The starting design is a 119-residue nanobody set against a largely helical face of its target, a carrier domain-containing protein.

Target sequence: MNNAEKLKELVLDVLLIDDDQYHVDLNRADVSTWDSLGVVALAVGVHETFDHHMTPDEAVAVQSVRDIVSYLESKGLTFEES

Starting design: EVQLVESGGGLVQAGGSLRLSCAASGFLSDFVVAGWYRQAPGKQRVVVASISSEDWILYANSVKGRFTISRDNAKNTVYLQMNSLKPEDTAVYYCARIDRRRGRYVRSWGQGTQVTVSS

Modelled complex:
Amino acid sequence: MNNAEKLKELVLDVLLIDDDQYHVDLNRADVSTWDSLGVVALAVGVHETFDHHMTPDEAVAVQSVRDIVSYLESKGLTFEES
Amino acid sequence: EVQLVESGGGLVQAGGSLRLSCAASGFLSDFVVAGWYRQAPGKQRVVVASISSEDWILYANSVKGRFTISRDNAKNTVYLQMNSLKPEDTAVYYCARIDRRRGRYVRSWGQGTQVTVSS
């Protein structure tokens, strides 16, 4: 799987959302499961999936899936367009 | 299947203390994060504290300095020490836990325990 597909699967699992709810601009404000546990679980999942450890400050600053993409791109990962 | 059982709730006077426990049992997996939520009558359920497998701890501002979250991995139990309790802390307290099972993330909830703080 490419990086975009890996991130999508992680987000769907952690946030317990359906495939049709997912988009890269999905915002924490619109997802009830994206609470404090969700924030922490996503950060742990990013570490386990992409081998990059988000600091607490980096993790709590994330407001959208695109913010996670930007973080990972800053670490040298590329996200393919469809 | 993971089962979460909360205990330690009850009636206490303002200024008092309670210690909540959340014991996890069943088909346990890799622990990721656990937290305590509370829901006051007529209000939305909100997080008060969380602790991760890497000991990353977060508190809601309303409880910081009064509540302490901790865990005992040998017992698969998470605790919430609640000190200096106020009537506004009255709520049903729920624990939640996220585990990683076979490469997938799973969220589990407890049934809740009532905490009542009298003035």
């Amino acid at each position: 799987m490419n990086n975009a597909e890996k991130l999508k699967e992680l987000v769907l699992d952690v946030l317990l959302i359906d495939d049709d709810q997912y988009h890269v601009d999905l915002n924490r404000a619109d997802v009830s499961t994206w609470d404090s546990l969700g924030v922490v679980a996503l950060a742990v999942g990013v570490h386990e999936t992409f081998d990059h450890h988000m600091t607490p400050d980096e993790a709590v600053a994330v407001q959208s899936v695109r913010d996670i993409v930007s973080y990972l791109e800053s670490k040298g990962l590329t996200f393919e367009e469809s | 299947e993971v089962q979460l059982v909360e205990s330690g709730g009850g009636l206490v006077q303002a200024g008092g203390s309670l210690r909540l426990s959340c014991a996890a049992s069943g088909f346990l997996s890799d622990f990721v994060v656990a937290g305590w939520y509370r829901q006051a009558p007529g209000k939305q359920r909100v997080v008060v504290a969380s602790i991760s497998s890497e000991d990353w701890i977060l508190y809601a501002n309303s409880v910081k300095g009064r509540f302490t979250i901790s865990r005992d991995n040998a017992k698969n139990t998470v605790y919430l020490q609640m000190n200096s309790l106020k009537p506004e802390d009255t709520a049903v307290y729920y624990c939640a836990r996220i585990d990683r099972r076979r490469g997938r993330y799973v969220r589990s909830w407890g049934q809740g325990t009532q905490v009542t703080v009298s003035s």

Every structure and every effect on binding described here comes from computation, not experiment.

The binder's V32 and V33 (CDR1), W56 (CDR2) and I98 (CDR3) cover a nonpolar patch around target L37, V40, A41 and V44, while its Y105 lies against target L10, D13 and V14. Polar contacts surround this patch. Binder R100, R104 and R107 pair with target E48, D13 and D35, respectively, and framework Y37 also hydrogen-bonds to that last aspartate.

## Mutant 1: W56M/R100K

Binder W56 rests on target V40, P56, A59 and V60, and R100 forms a salt bridge with target E48. With W56M/R100K, the complex is predicted to form more readily, and both changes are carried forward.

M56 trades target V60 for A43, K100 keeps the salt bridge, and binder L58 now reaches target V40. Flexible methionine may fit between the helices better than a rigid indole, although this pair alone cannot apportion the credit.

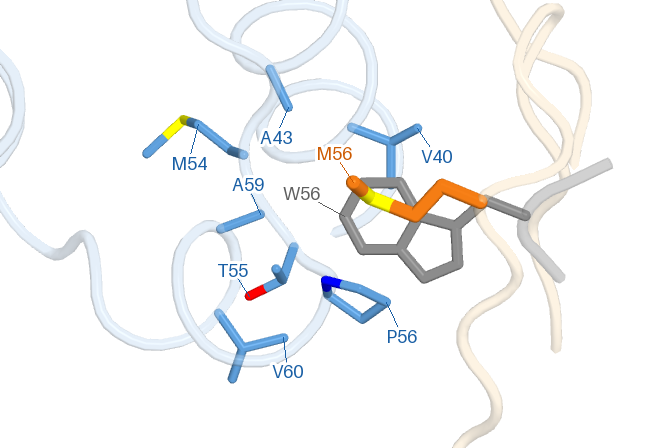
W56M near target V40, A43, P56, A59 and V60, with the old side chain gray, the new one orange and target residues blue. Each close-up shows one of several predicted models, with close polar atoms joined by dashes; only those that persist from model to model count as bonds in the text.

## Mutant 2: S50W

S50, in CDR2, only grazes target S36, L37 and V40. Once S50W is introduced, the binder is expected to hold the target more loosely, so serine stays.

The tryptophan meets target V40, but binder Y37 and V47 stop packing against target D35, and binder V33 loses target A41. The large ring probably wedges neighboring contacts apart.

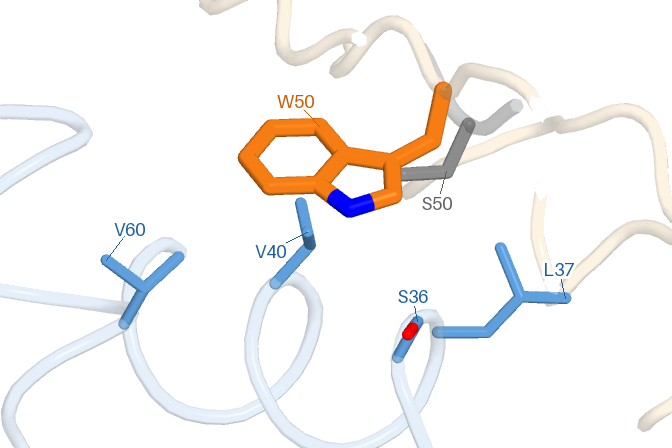
S50W beside target S36, L37, V40 and V60.

## Mutant 3: A96D/R104K

In CDR3, A96 brushes target L37 and R104 pairs with target D13. The A96D/R104K mutant seems, in the model, to bind about as strongly as the best design so far, and is set aside.

D96 lies against target L37, close to the like charge of target D35, while K104 has no lasting contact. New packing by binder E54 and R107 may offset these apparent costs, or the lost salt bridge may simply be worth little.

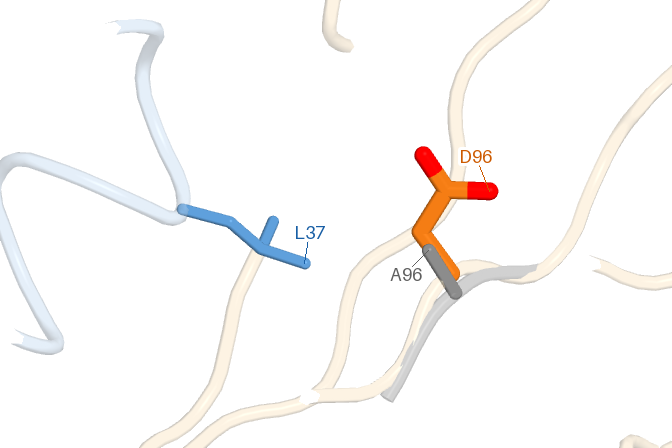
A96D beside target L37.

## Mutant 4: S29G

S29, in CDR1, makes no persistent contact with the target. When S29G is modeled, the complex is stabilized, and the change is kept.

Glycine makes no such contact either, but binder S50 gains a hydrogen bond to target S36. Glycine permits backbone angles that other residues resist, so the loop may settle more comfortably. The local contacts do not explain the gain.

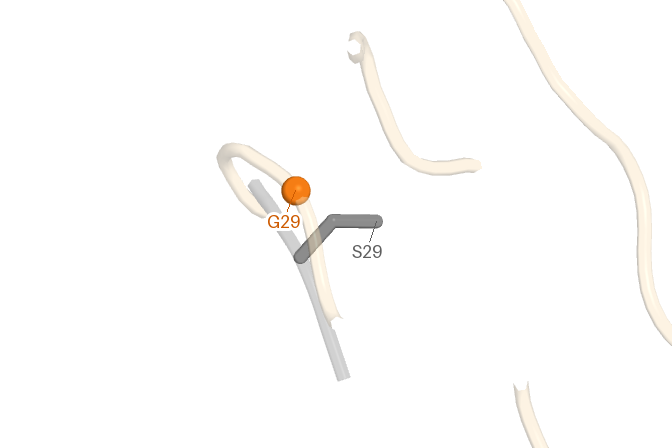
S29G, with no target residue near enough to be drawn.

## Mutant 5: A34S/M56W

Binder A34 lightly touches target L37, and M56 sits against target V40, A43, P56 and A59. A34S/M56W is predicted to disfavor complex formation strongly, and neither change is kept.

S34 remains at the fringe of target L37. The restored tryptophan misses target A43, and the hydrogen bond from binder S50 to target S36 disappears. A poorer fit at position 56 would agree with mutant 1, but this pair does not exclude a cost from the serine.

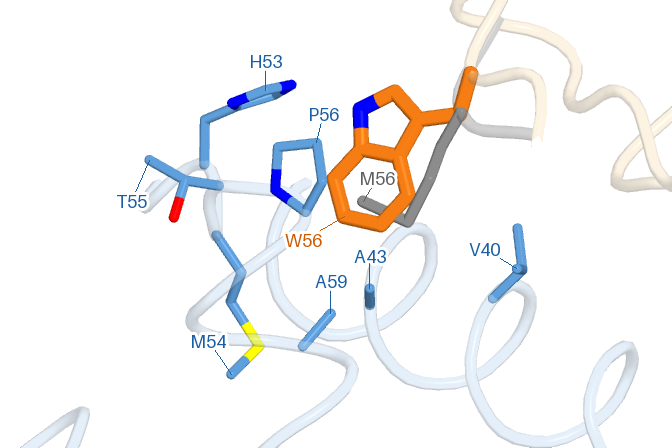
M56W among target V40, A43, P56 and A59.

## Mutant 6: K100R

K100, in CDR3, forms a salt bridge with target E48. As for K100R, its computed binding matches that of the best design so far, and lysine stays.

Arginine makes the same bridge. Since the two cations appear interchangeable, the gain in mutant 1 most likely belongs to W56M.

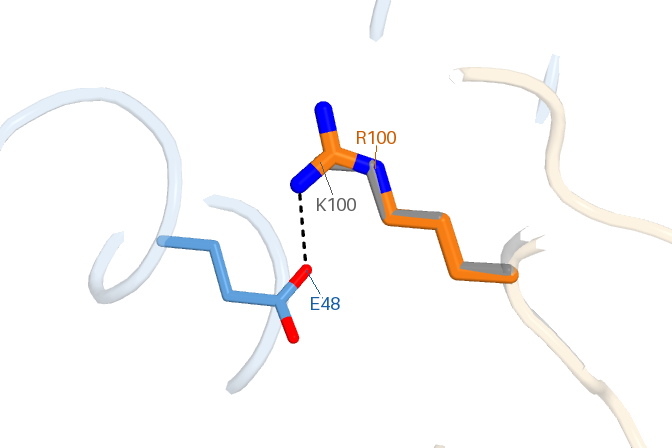
K100R opposite target E48.

## Mutant 7: Y105E

Y105, in CDR3, covers target L10, D13 and V14 and makes a backbone hydrogen bond to the aspartate. If the binder takes on Y105E, the complex is predicted to form far less readily. Tyrosine is retained.

Glutamate keeps the backbone bond but loses target L10 and brings a negative charge close to target D13. Lost nonpolar cover and charge repulsion probably act together.

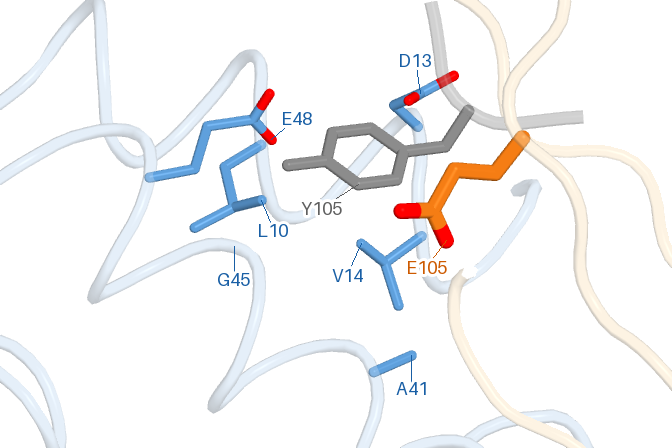
Y105E near target L10, D13 and V14.

## Mutant 8: I98W/R107G

Binder I98 leans on target L37. R107, in the best design so far, lies along target L16 and hydrogen-bonds to the backbone of target V14. With I98W/R107G in place, the modeled binder holds the target more loosely, and the pair is dropped.

W98 reaches both L16 and L37 of the target, whereas G107 has no stable contact. Crowding by the indole, loss of the arginine's contacts, or both could be responsible.

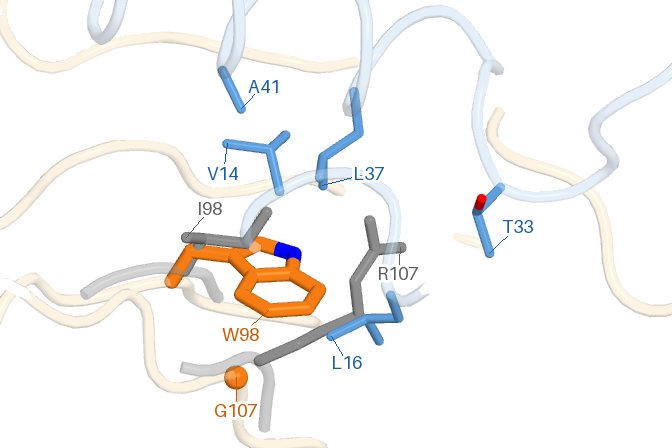
I98W/R107G near target V14, L16, T33, L37 and A41.

## Mutant 9: V33A

V33, in CDR1, contacts target L37, V40 and A41. The V33A mutant appears, by computation, to bind more strongly than the best design so far, and takes its place.

Alanine keeps only target A41, yet CDR2 gains packing: S50 against target S36, S52 against target V40, and E54 against target V44. The branched valine may have acted as a spacer, so that trimming it lets a wider surface close up.

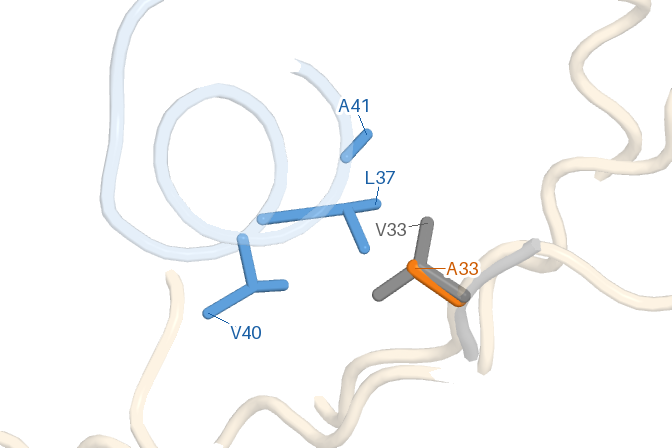
V33A facing target L37, V40 and A41.

## Mutant 10: R107Y

Binder R107 touches target L16 and donates a hydrogen bond to the backbone of target V14. When R107Y is modeled, the stability of the complex is essentially unaffected, so arginine stays.

Tyrosine reproduces both contacts, although binder Y105 loses its backbone bond to target D13. A long side chain with a hydrogen-bond donor seems sufficient here, with or without a charge.

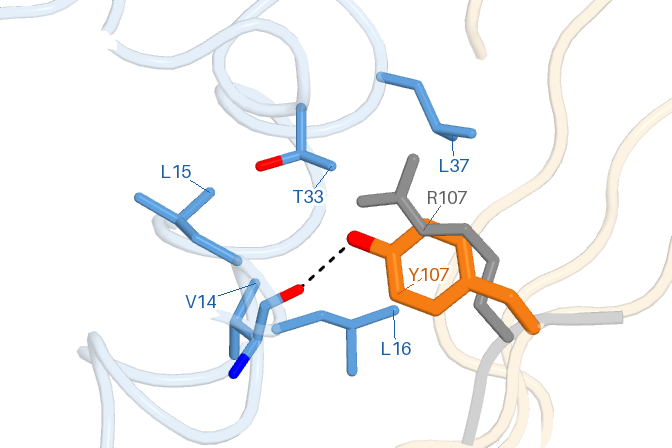
R107Y beside target V14, L16 and T33.

## Mutant 11: A34S

A34, in CDR1, makes only glancing contact with target L37. A34S alone is predicted to leave complex formation unaffected, and is not carried forward.

Serine touches the leucine just as lightly. This points to M56W as the source of the large loss in mutant 5, with the caution that the neighboring V33A has been added since.

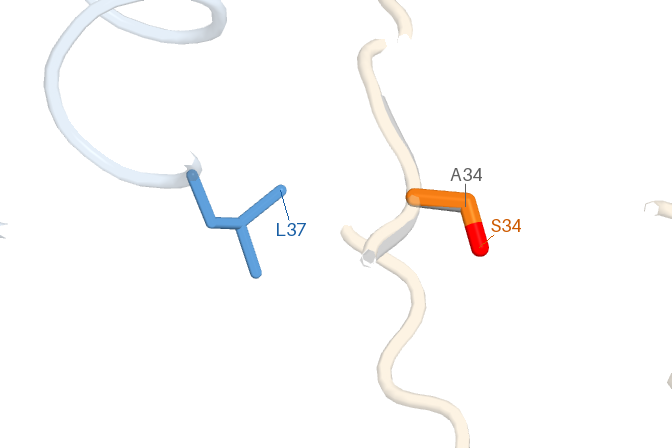
A34S beside target L37.

## Mutant 12: G103K/R107Y

In CDR3, G103 skims target D13, while R107 engages target L16 and the V14 backbone. For G103K/R107Y, predicted binding is much like that of the best design so far, which stands.

Y107 again preserves the arginine's contacts, and K103 hardly reaches target D13, so a nearby opposite charge does not guarantee a salt bridge. Binder R104 loses its own bridge to that aspartate, suggesting, as in mutant 3, that it is dispensable.

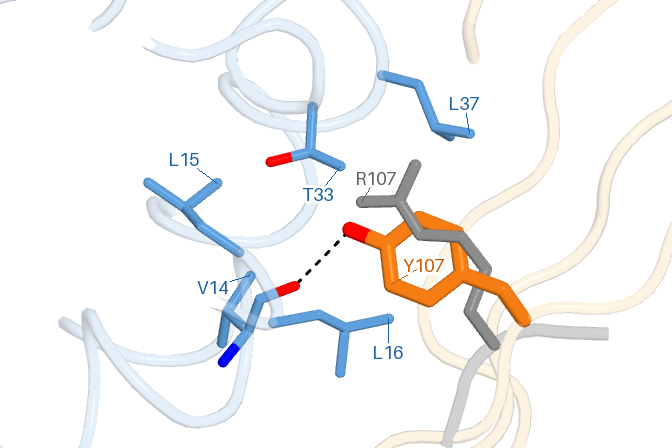
R107Y near target V14, L16 and L37.

## Mutant 13: K100L

Binder K100 lies against target E48 and pairs with its charge. If the binder undergoes K100L, the complex is expected to form about as readily. Lysine remains.

Leucine makes no sustained contact with the target. The lost bridge probably contributes little, as is common at an interface rim, where water competes for both charges.

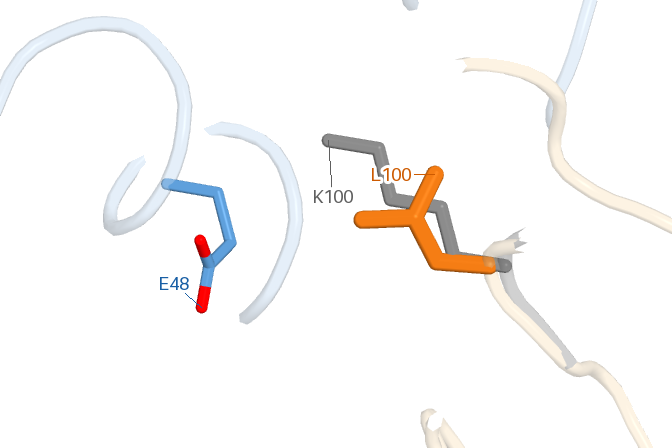
K100L opposite target E48.

## Mutant 14: Y105F

Binder Y105 rests on target L10, D13 and V14. Once Y105F is made, the binder is predicted to hold the target as before, and tyrosine stays.

Phenylalanine preserves the packing and the backbone hydrogen bond to target D13. Read alongside Y105E, this suggests that the ring does the work and the hydroxyl is optional.

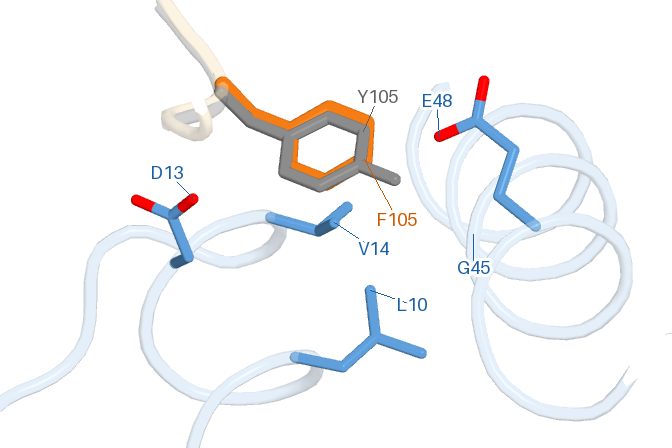
Y105F against target L10, D13 and V14.

## Mutant 15: E54L

E54, in CDR2, touches target V44 and H47 and hydrogen-bonds to target H47 and H53. In the model, the E54L mutant seems to bind about as strongly as the best design so far, and is not adopted.

Leucine gives up the hydrogen bonds but lies against the valine and both histidines. Nonpolar contact, together with a lower cost of shedding water, may make up the difference.

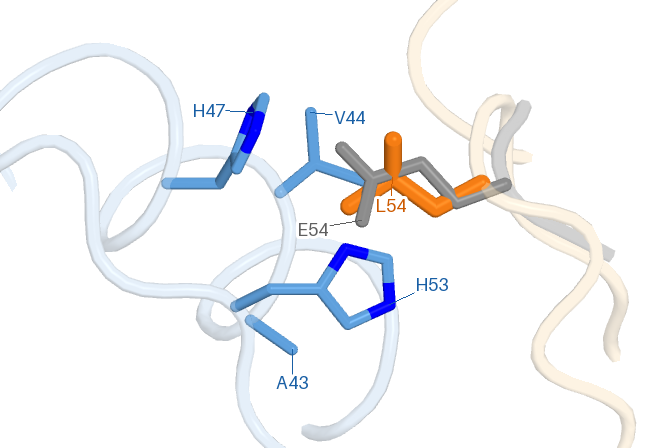
E54L near target V44, H47 and H53.

## Mutant 16: V32L/G35P

Binder V32 sits on target A41 and V44, and G35 just reaches target L37. With V32L/G35P, computed binding is far looser, and both changes are discarded.

L32 loses target A41, P35 presses on target L37, and binder Y105 loses its backbone bond to target D13. Proline may distort the strand that follows the CDR1 loop, or leucine may fit the helix poorly. The two effects are not separated.

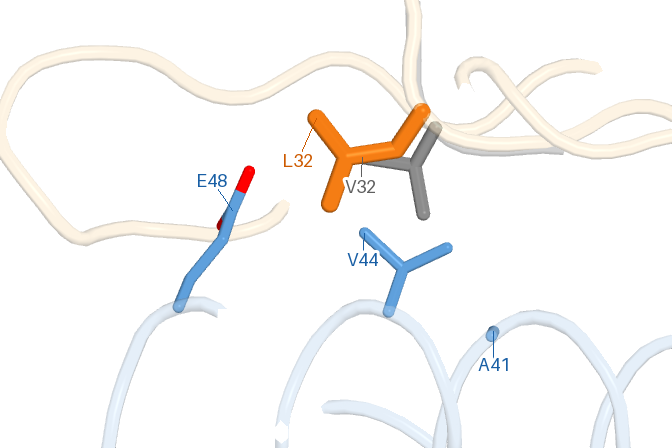
V32L beside target A41, V44 and E48.

## What the target favors

The best design overall is mutant 9, which carries S29G/V33A/W56M/R100K. It is predicted to bind far better than the starting design, with a confidently modeled interface.

Final design: EVQLVESGGGLVQAGGSLRLSCAASGFLGDFVAAGWYRQAPGKQRVVVASISSEDMILYANSVKGRFTISRDNAKNTVYLQMNSLKPEDTAVYYCARIDKRRGRYVRSWGQGTQVTVSS

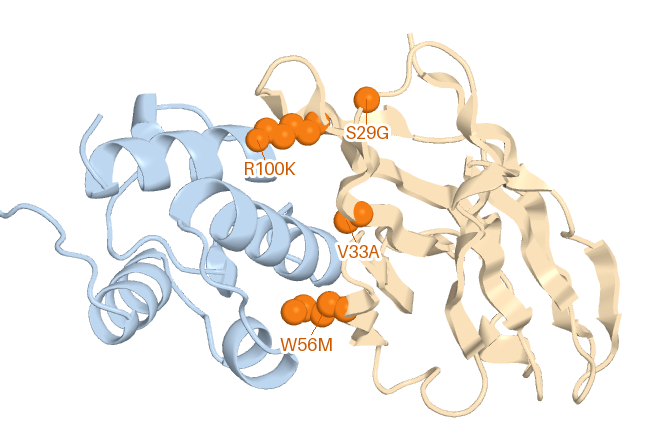
The whole final complex, with the target pale blue, the binder pale orange and side chains that differ from the start as orange spheres.

The predictions favor a close fit of modest side chains over the target helix running through S36, L37, V40 and V44. On the binder, that means alanine at 33, serine rather than tryptophan at 50, flexible methionine at 56, and glycine at 29, away from the contact surface. Binder V32, Y37, V47, L58 and I98 complete this surface, though none is tested alone. A second patch, at target L10 and V14, favors an aromatic ring at binder position 105.

The rim is more permissive. Binder position 54 accepts glutamate or leucine, 107 accepts arginine or tyrosine, and the salt bridges from 100 and 104 appear optional. The predictions argue against tryptophan at 50 and probably at 56, an acidic side chain at 105, and the pairs I98W/R107G and V32L/G35P.